The target was the BREX protein BrxB from Bacillus cereus.

Target sequence: MRRINERLDEILPKITDASFRENKGLGNEIGFYIFDYDPKYEMLVREHIVYMQERLKNDSSLHIREFDLYEVMLEILEEKGYLQKNIDMEQKKGSDFILNATRKALRLTSNNDLVVQYITDRVQPNDIVFLTGVGKVFPIIRSHTILNNLHKAVDNVPLVMFFPGTYDGLELVLFGEIKDDNYYRAFQLIDK

Starting minibinder sequence: GMTKKEFEKYRKRVVKEFEKLLSKYEKKGVVELEDFKEPIEMLKNSKNEDEVSEAVQKIVLVLIKKSKGLLLGIRLFDELYEAME

The predicted pose of the binder on its target:
Amino acid sequence: MRRINERLDEILPKITDASFRENKGLGNEIGFYIFDYDPKYEMLVREHIVYMQERLKNDSSLHIREFDLYEVMLEILEEKGYLQKNIDMEQKKGSDFILNATRKALRLTSNNDLVVQYITDRVQPNDIVFLTGVGKVFPIIRSHTILNNLHKAVDNVPLVMFFPGTYDGLELVLFGEIKDDNYYRAFQLIDK
Amino acid sequence: GMTKKEFEKYRKRVVKEFEKLLSKYEKKGVVELEDFKEPIEMLKNSKNEDEVSEAVQKIVLVLIKKSKGLLLGIRLFDELYEAME
């Protein structure tokens, strides 16, 4: 069992290694990675992400492009005028209705997923995409769903999801207790 | 790390902010304070940053499992983590 600080310290050397972009999965897929961690370390992980961004801020050949899924969701819902309306309506219609309405507003089940579109519109060729805020958007945005949709749409840069829970190469378990869905097309970024 | 005095100041601030947030969202019908009694007591009795983090994770898990408001519950989740900073 490896300590969280040792795992975190290995991220920057790995993603800056010249061979990292050259390591494609079978069938020429761009590498999607998961860094899973015990949720009690959430603040430590957030601090390390900031540290890595600071370390690379003047690097012209590599850029960490972070998408906090909670912030992305809020921005889309506010642009559409749905955020406050759905909050107000939840008192009248209940949480299940609002869950479905919010997912529909984000188009999460269609080819025009607005979260995916937000990300693809902003990704640059020298980016490494960091997905964060995964725990904050449950159950509106499920990790398996966004990974599958991004895998279809982001084919030119590597992607790392920071996942508060466990990933064993197949099953995603949010916070170690909430079974999401299976996703088998990612690698562990740093071994446990 | 923090001195003992600095830690106790930090813990007391986090407890105060969490109780304020939970009370605010109980008034909105999102949570029931009763559900958080145990992990709030854990937070109040925390002796170091690791124990604070463990108590906070239990608070967050209660929120996720028991929130009566979807979007307001998610907003509360984010505000709880912001309060730790």

All structures here were computer models, and every binding outcome was a prediction drawn from them rather than a measurement.

The first step made the substitution S53G in the binder's third helix, where Ser53 rested against the target's Lys40. Predicted affinity increased greatly, and this variant became the working design. Gly53 hardly reached Lys40, but the binder's Glu54 now lay against that lysine, and its Tyr81 gained contact with target Met43 and Lys136. Removing the side chain may have let the helices settle closer to the target.

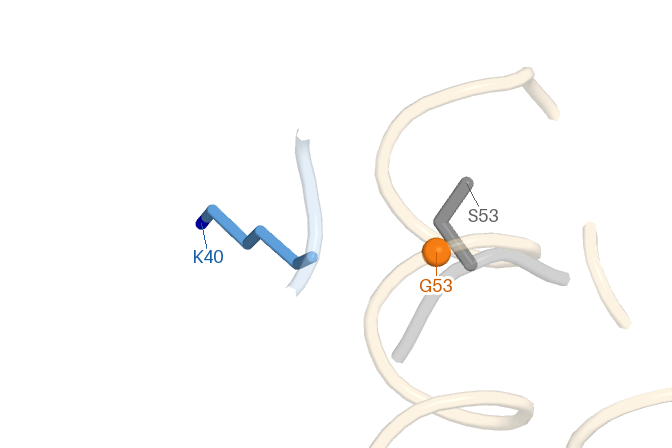
S53G beside target Lys40, with the old side chain in gray, the new in orange and target residues in blue. In every panel, a dashed line is a polar contact in that particular model; the text follows the consensus of the predictions, so the two can differ.

The next step combined L61H, G69V, D78Y and Y81D. On the target, Leu61 had touched Phe175, Gly69 had grazed Glu90, Asp78 had met Tyr70 and formed a salt bridge with Lys136, and Tyr81 had lain against Glu42, Met43, Arg46 and Lys136. Computed binding went down sharply, and the set was discarded. The binder could not be placed reliably, so neither new contacts nor a single culprit could be identified.

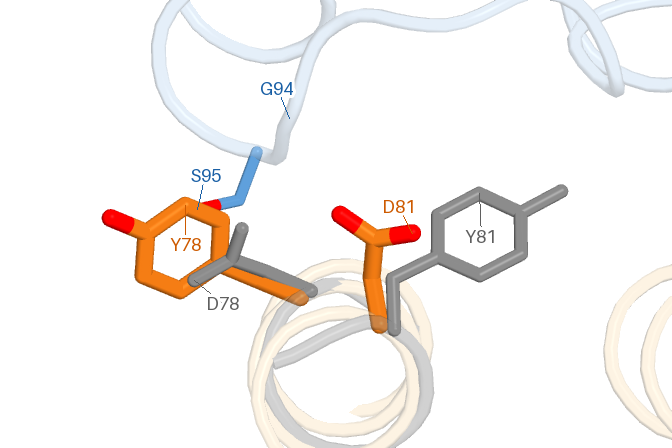
D78Y and Y81D near target Gly94 and Ser95, with the old binder overlaid on the new pose.

I64K put a charged residue in place of binder Ile64, which sat against the target's hydrophobic Phe138, Phe175 and Ile178. The substitution was predicted to be harmless, but it offered no gain and was not kept. The lysine hydrogen-bonded to the target backbone at Gly135, Lys136 and Phe138. Backbone carbonyls are good partners for an ammonium group, which probably compensated for the lost packing.

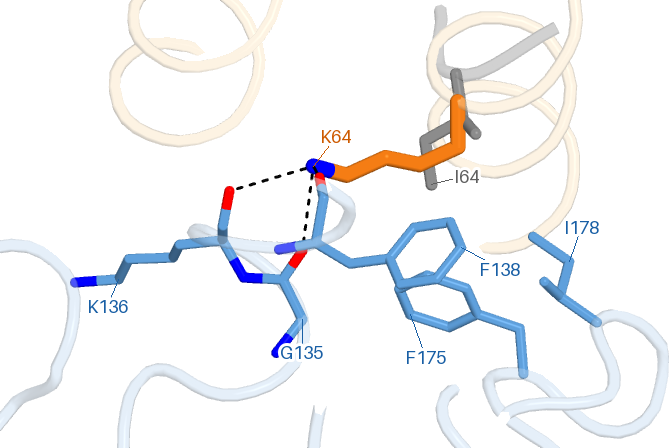
I64K among target Gly135, Lys136, Phe138, Phe175 and Ile178.

In the loop before the binder's fourth helix, G69S added a side chain where Gly69 only brushed target Glu90. Predicted affinity held steady, and the working design kept glycine. Ser69 made a hydrogen bond to Glu90, while the salt bridge from binder Glu85 to target Arg46 disappeared. A new hydrogen bond may add little when it merely replaces one to water.

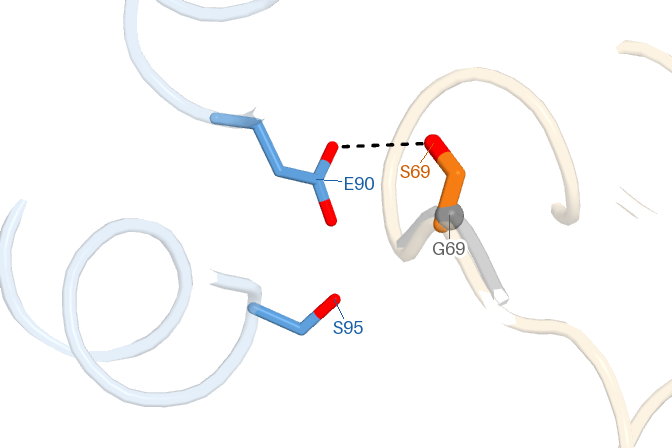
G69S with target Glu90 and Ser95.

E54D shortened binder Glu54, which both leaned on target Lys40 and paired with its charge. The modelled interaction got weaker, so glutamate stayed. Asp54 retained the salt bridge without the packing, and binder Tyr81 and Glu85 lost their links to target Lys136 and Arg46, respectively. Holding the lysine with a shorter acid may have pulled the binder into a less favorable position.

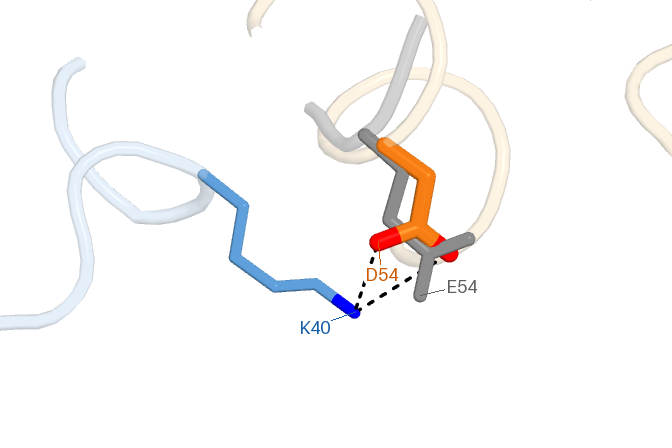
E54D next to target Lys40.

Y81W enlarged the ring of Tyr81, in the binder's fourth helix, which contacted target Glu42, Met43, Arg46 and Lys136. This variant was predicted to bind worse and was dropped. Tryptophan still met Glu42, Met43 and Arg46 but missed Lys136. Its bulkier ring, lacking the hydroxyl, perhaps fitted this largely charged patch less well.

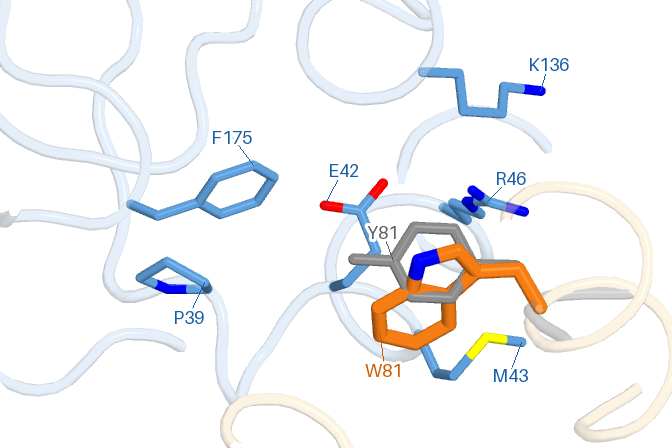
Y81W amid target Pro39, Glu42, Met43, Arg46, Lys136 and Phe175.

L70I reshaped binder Leu70, whose side chain nestled among target Ile98, Leu99, Pro139 and Ile140 while its backbone hydrogen-bonded to Glu90. Computed binding stayed level, and leucine was retained. Isoleucine preserved the backbone bond and most of the packing, trading Ile98 for Ser95. The pocket apparently accepted either branching pattern in a hydrophobic residue of this size.

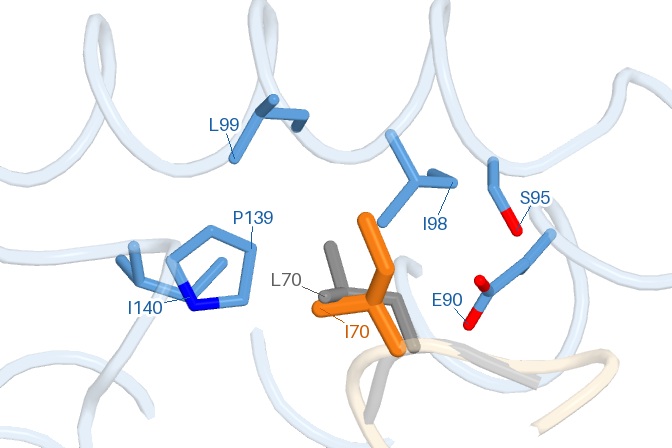
L70I with target Glu90, Ser95, Ile98, Leu99, Pro139 and Ile140.

One position along, L71H replaced a binder leucine that lay against target Asn86, Ile87 and Ile98. Predicted affinity decreased steeply, and the substitution was rejected. His71 turned to hydrogen-bond with target Glu90, the binder shifted, and its Leu70 lost both the backbone bond to Glu90 and contact with Ile98. The polar ring seemed unable to replace leucine as a hydrophobic anchor, despite its new hydrogen bonding.

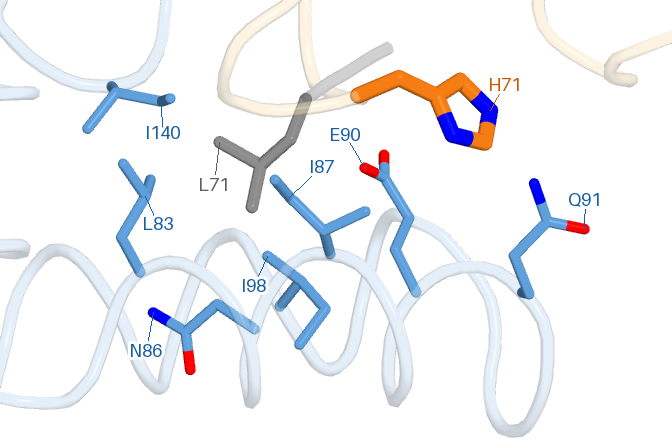
L71H with nearby target residues, including Asn86, Ile87, Glu90 and Ile98.

Q57V, K65Y, F77L and Y81K then went in together. Binder Gln57 had touched target Pro39, and Lys65 had paired with target Glu177. Phe77 had covered target Gly135, Lys136 and Phe175, and Tyr81 the patch around target Glu42 and Arg46. The modelled interaction became much weaker, leaving the working design unchanged. Val57 met Pro39 and Lys40, Tyr65 hydrogen-bonded to Glu177, Leu77 reached only Lys136, and Lys81 formed a salt bridge with Glu42 but left Met43 and Arg46. Lost aromatic packing or the lost charge at position 65 could have been responsible, but this step could not separate them.

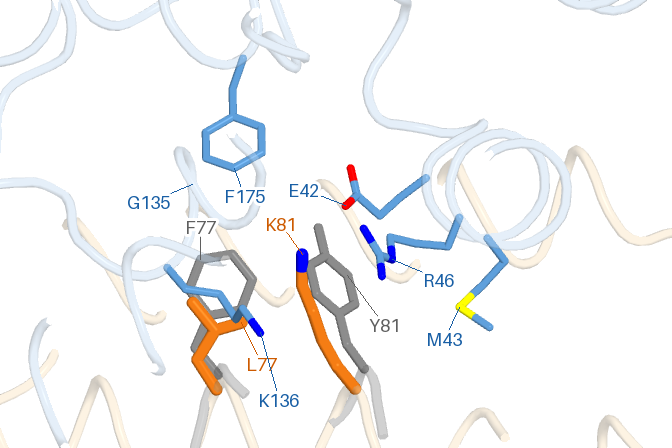
Y81K and F77L with target Glu42, Met43, Arg46, Gly135, Lys136 and Phe175.

D78F removed the charge of binder Asp78, which touched target Tyr70 and formed a salt bridge with Lys136, but also sat near the target's negative Glu71. The substitution was predicted to be very harmful and was set aside. Phe78 still contacted Tyr70 and Lys136 but could not pair with the lysine's charge, and binder Tyr81 lost part of its packing. The small acid's salt bridge probably outweighed any repulsion from Glu71.

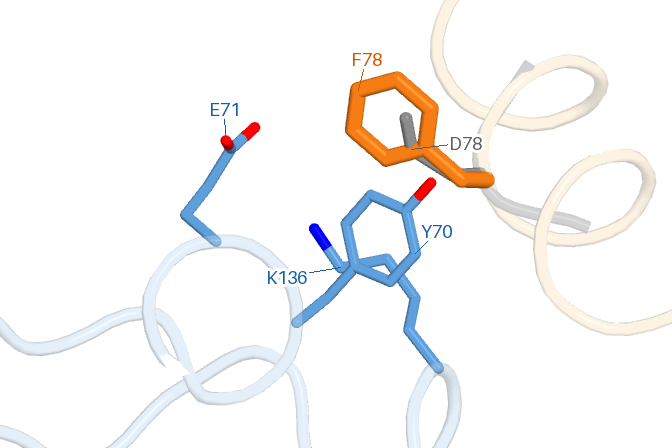
D78F beside target Tyr70, Glu71 and Lys136.

I64L returned to binder Ile64 and its target neighbors Phe138, Phe175 and Ile178. There was no appreciable change in predicted affinity, so isoleucine remained. Leucine exchanged Phe138 for target Leu174 and held the rest, suggesting that one hydrophobic arrangement served about as well as the other.

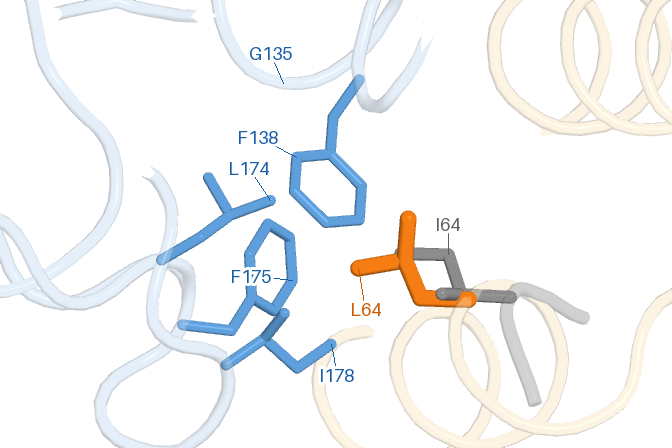
I64L among target Gly135, Phe138, Leu174, Phe175 and Ile178.

R75M altered the binder's fourth helix, where Arg75 made only glancing contact with target Tyr70, Leu83 and Ile87. Computed binding went up, and Met75 entered the working design. Methionine likewise only skimmed Tyr70 and Ile87, so the contacts did not explain the gain. An uncharged side chain may simply have been easier to accommodate beside this hydrophobic surface.

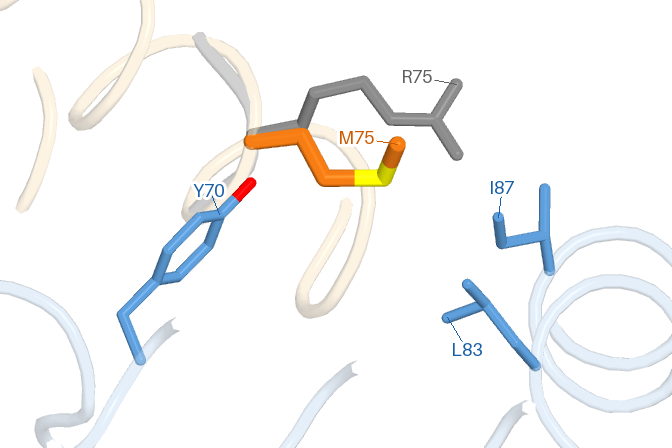
R75M near target Tyr70, Leu83 and Ile87.

K65R exchanged one positive residue for another where binder Lys65 formed a salt bridge with target Glu177. The variant was predicted to bind about equally well and was not adopted. Arginine made the same bridge, so the charge likely mattered more than the group carrying it.

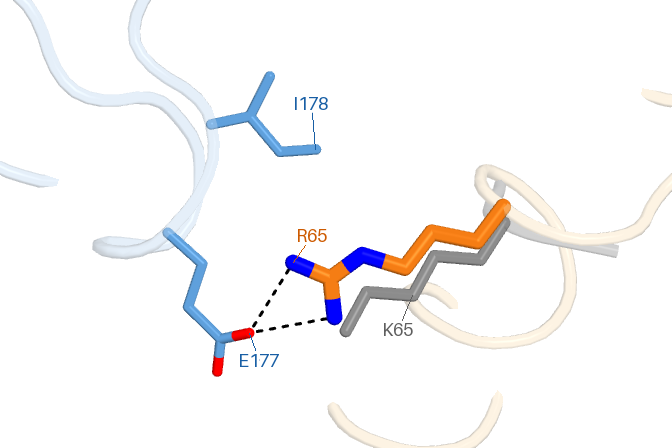
K65R with target Glu177 and Ile178.

L70I was tried again, now alongside Met75, with binder Leu70 still seated among target Ile98, Leu99, Pro139 and Ile140. The modelled interaction was about as strong as before, and leucine stayed. Isoleucine again swapped Ile98 for Ser95 and kept its backbone bond to target Glu90, supporting the idea of a pocket tolerant of either shape.

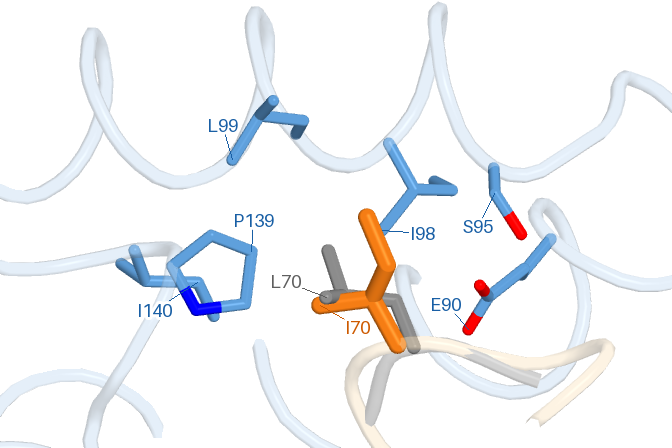
L70I in the Met75 design, with target Glu90, Ser95, Ile98, Leu99, Pro139 and Ile140.

E54L made binder Glu54 hydrophobic, where it had lain along target Lys40 in a salt bridge. Predicted affinity scarcely moved, and the substitution was not carried forward. Leu54 had little contact with the lysine. The bridge therefore appeared dispensable, which suggested that the earlier cost of aspartate came from its geometry rather than from lost packing alone.

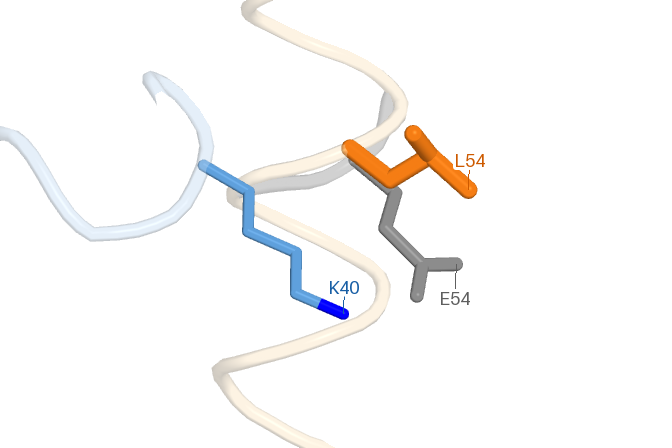
E54L next to target Lys40.

D50Q neutralized binder Asp50, at the fringe of target Lys40 and Tyr41. This left computed binding essentially unchanged, and aspartate was kept. Glutamine stayed just as peripheral, presumably too loosely engaged for its chemistry to count.

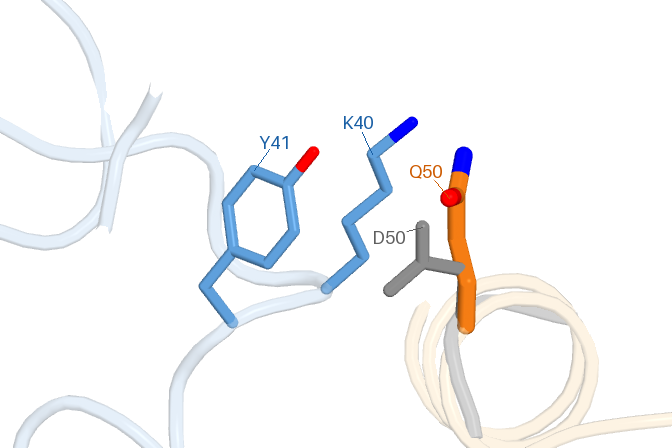
D50Q near target Lys40 and Tyr41.

G69L placed a larger side chain on the binder's loop, where Gly69 lightly touched target Glu90 and Ser95. It was predicted to be neither helpful nor harmful and was left out. Leu69 rested on target Glu90 and Gln91, but neighboring Leu70 lost contact with target Ile98, possibly cancelling any benefit.

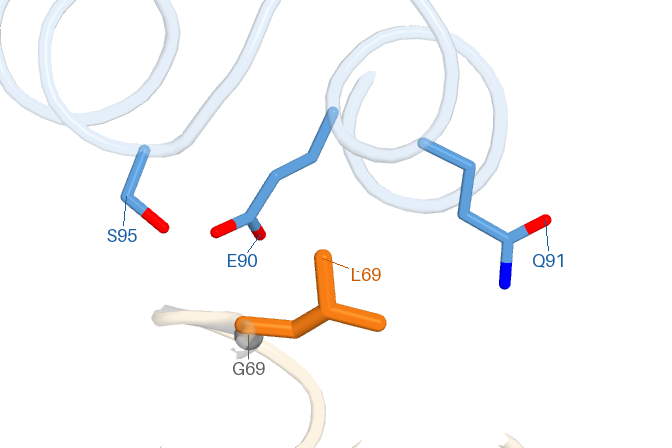
G69L with target Glu90, Gln91 and Ser95.

Another step combined I64K, G69S, M75I and F77L. Binder Ile64 had contacted target Phe138 and Phe175, and Phe77 had covered target Gly135, Lys136 and Phe175. Gly69 had grazed target Glu90 and Ser95, and Met75 had skimmed target Tyr70 and Ile87. Predicted affinity increased slightly, and all four substitutions joined the working design. Lys64 hydrogen-bonded to the backbone of Gly135, Lys136 and Phe138 while touching Phe175, and Ser69 bonded to Glu90. Ile75 remained marginal, and Leu77 met only Lys136. The added hydrogen bonds may have offset the lost ring, but no substitution could be credited individually, and I64K and G69S had each been neutral alone.

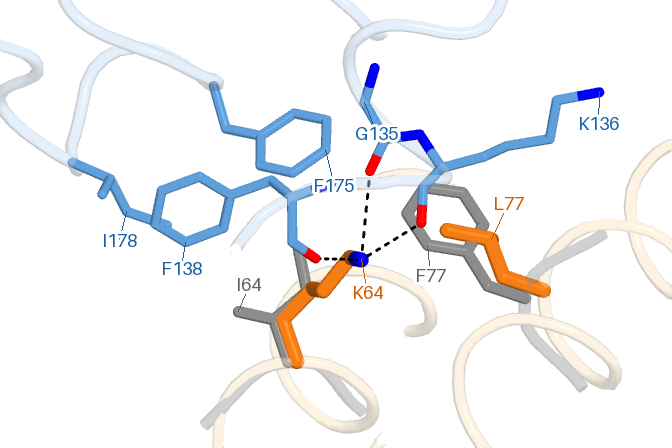
I64K and F77L among target Gly135, Lys136, Phe138, Phe175 and Ile178.

L72K introduced a charge at binder Leu72, which leaned on target Ile87. Computed binding was much the same, and leucine remained. Lys72 also lay against Ile87, probably using the hydrocarbon part of its side chain while its charge stayed in water.

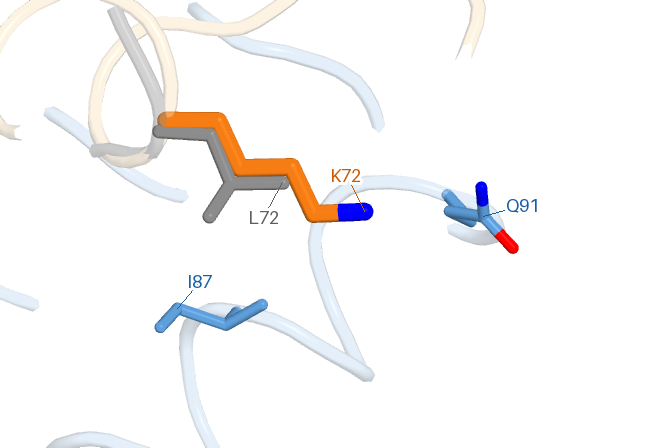
L72K beside target Ile87 and Gln91.

The best design overall carried S53G, I64K, G69S, R75I and F77L relative to the start. It was predicted to bind far better than the starting design, and its interface was modelled with confidence.

Final sequence: GMTKKEFEKYRKRVVKEFEKLLSKYEKKGVVELEDFKEPIEMLKNSKNEDEVGEAVQKIVLVLKKKSKSLLLGIILLDELYEAME

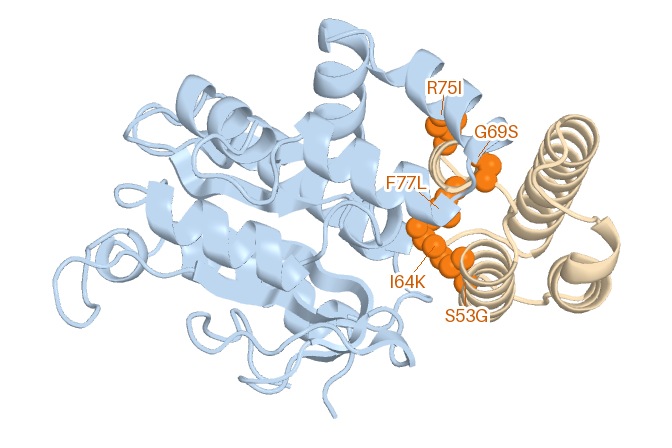
The whole final complex, with the target in pale blue, the binder in pale orange and side chains that differ from the start as orange spheres.

The predictions favored a binder with hydrophobic anchors at positions 70 and 71: leucine or isoleucine at 70 against target Leu99, Pro139 and Ile140, and leucine at 71 against target Ile87 and Ile98, with the backbone of both bonded to target Glu90. Further along the helix they favored Asp78, paired with target Lys136, and Tyr81, against target Glu42 and Arg46. Glycine suited position 53, opposite target Lys40, and an uncharged, hydrophobic residue suited position 75.

Other binder positions allowed more choice. Position 64 accepted aliphatic packing or a lysine reaching the target backbone, and position 65 accepted either lysine or arginine opposite target Glu177. Positions 50, 69 and 72 tolerated the single substitutions tried, while leucine at 77 was assessed only in combinations. The predictions argued against histidine at 71, an aromatic ring in place of the acid at 78, tryptophan at 81 and the shorter acid at 54. Charged residues at 81 also looked unfavorable, although they appeared only alongside other substitutions.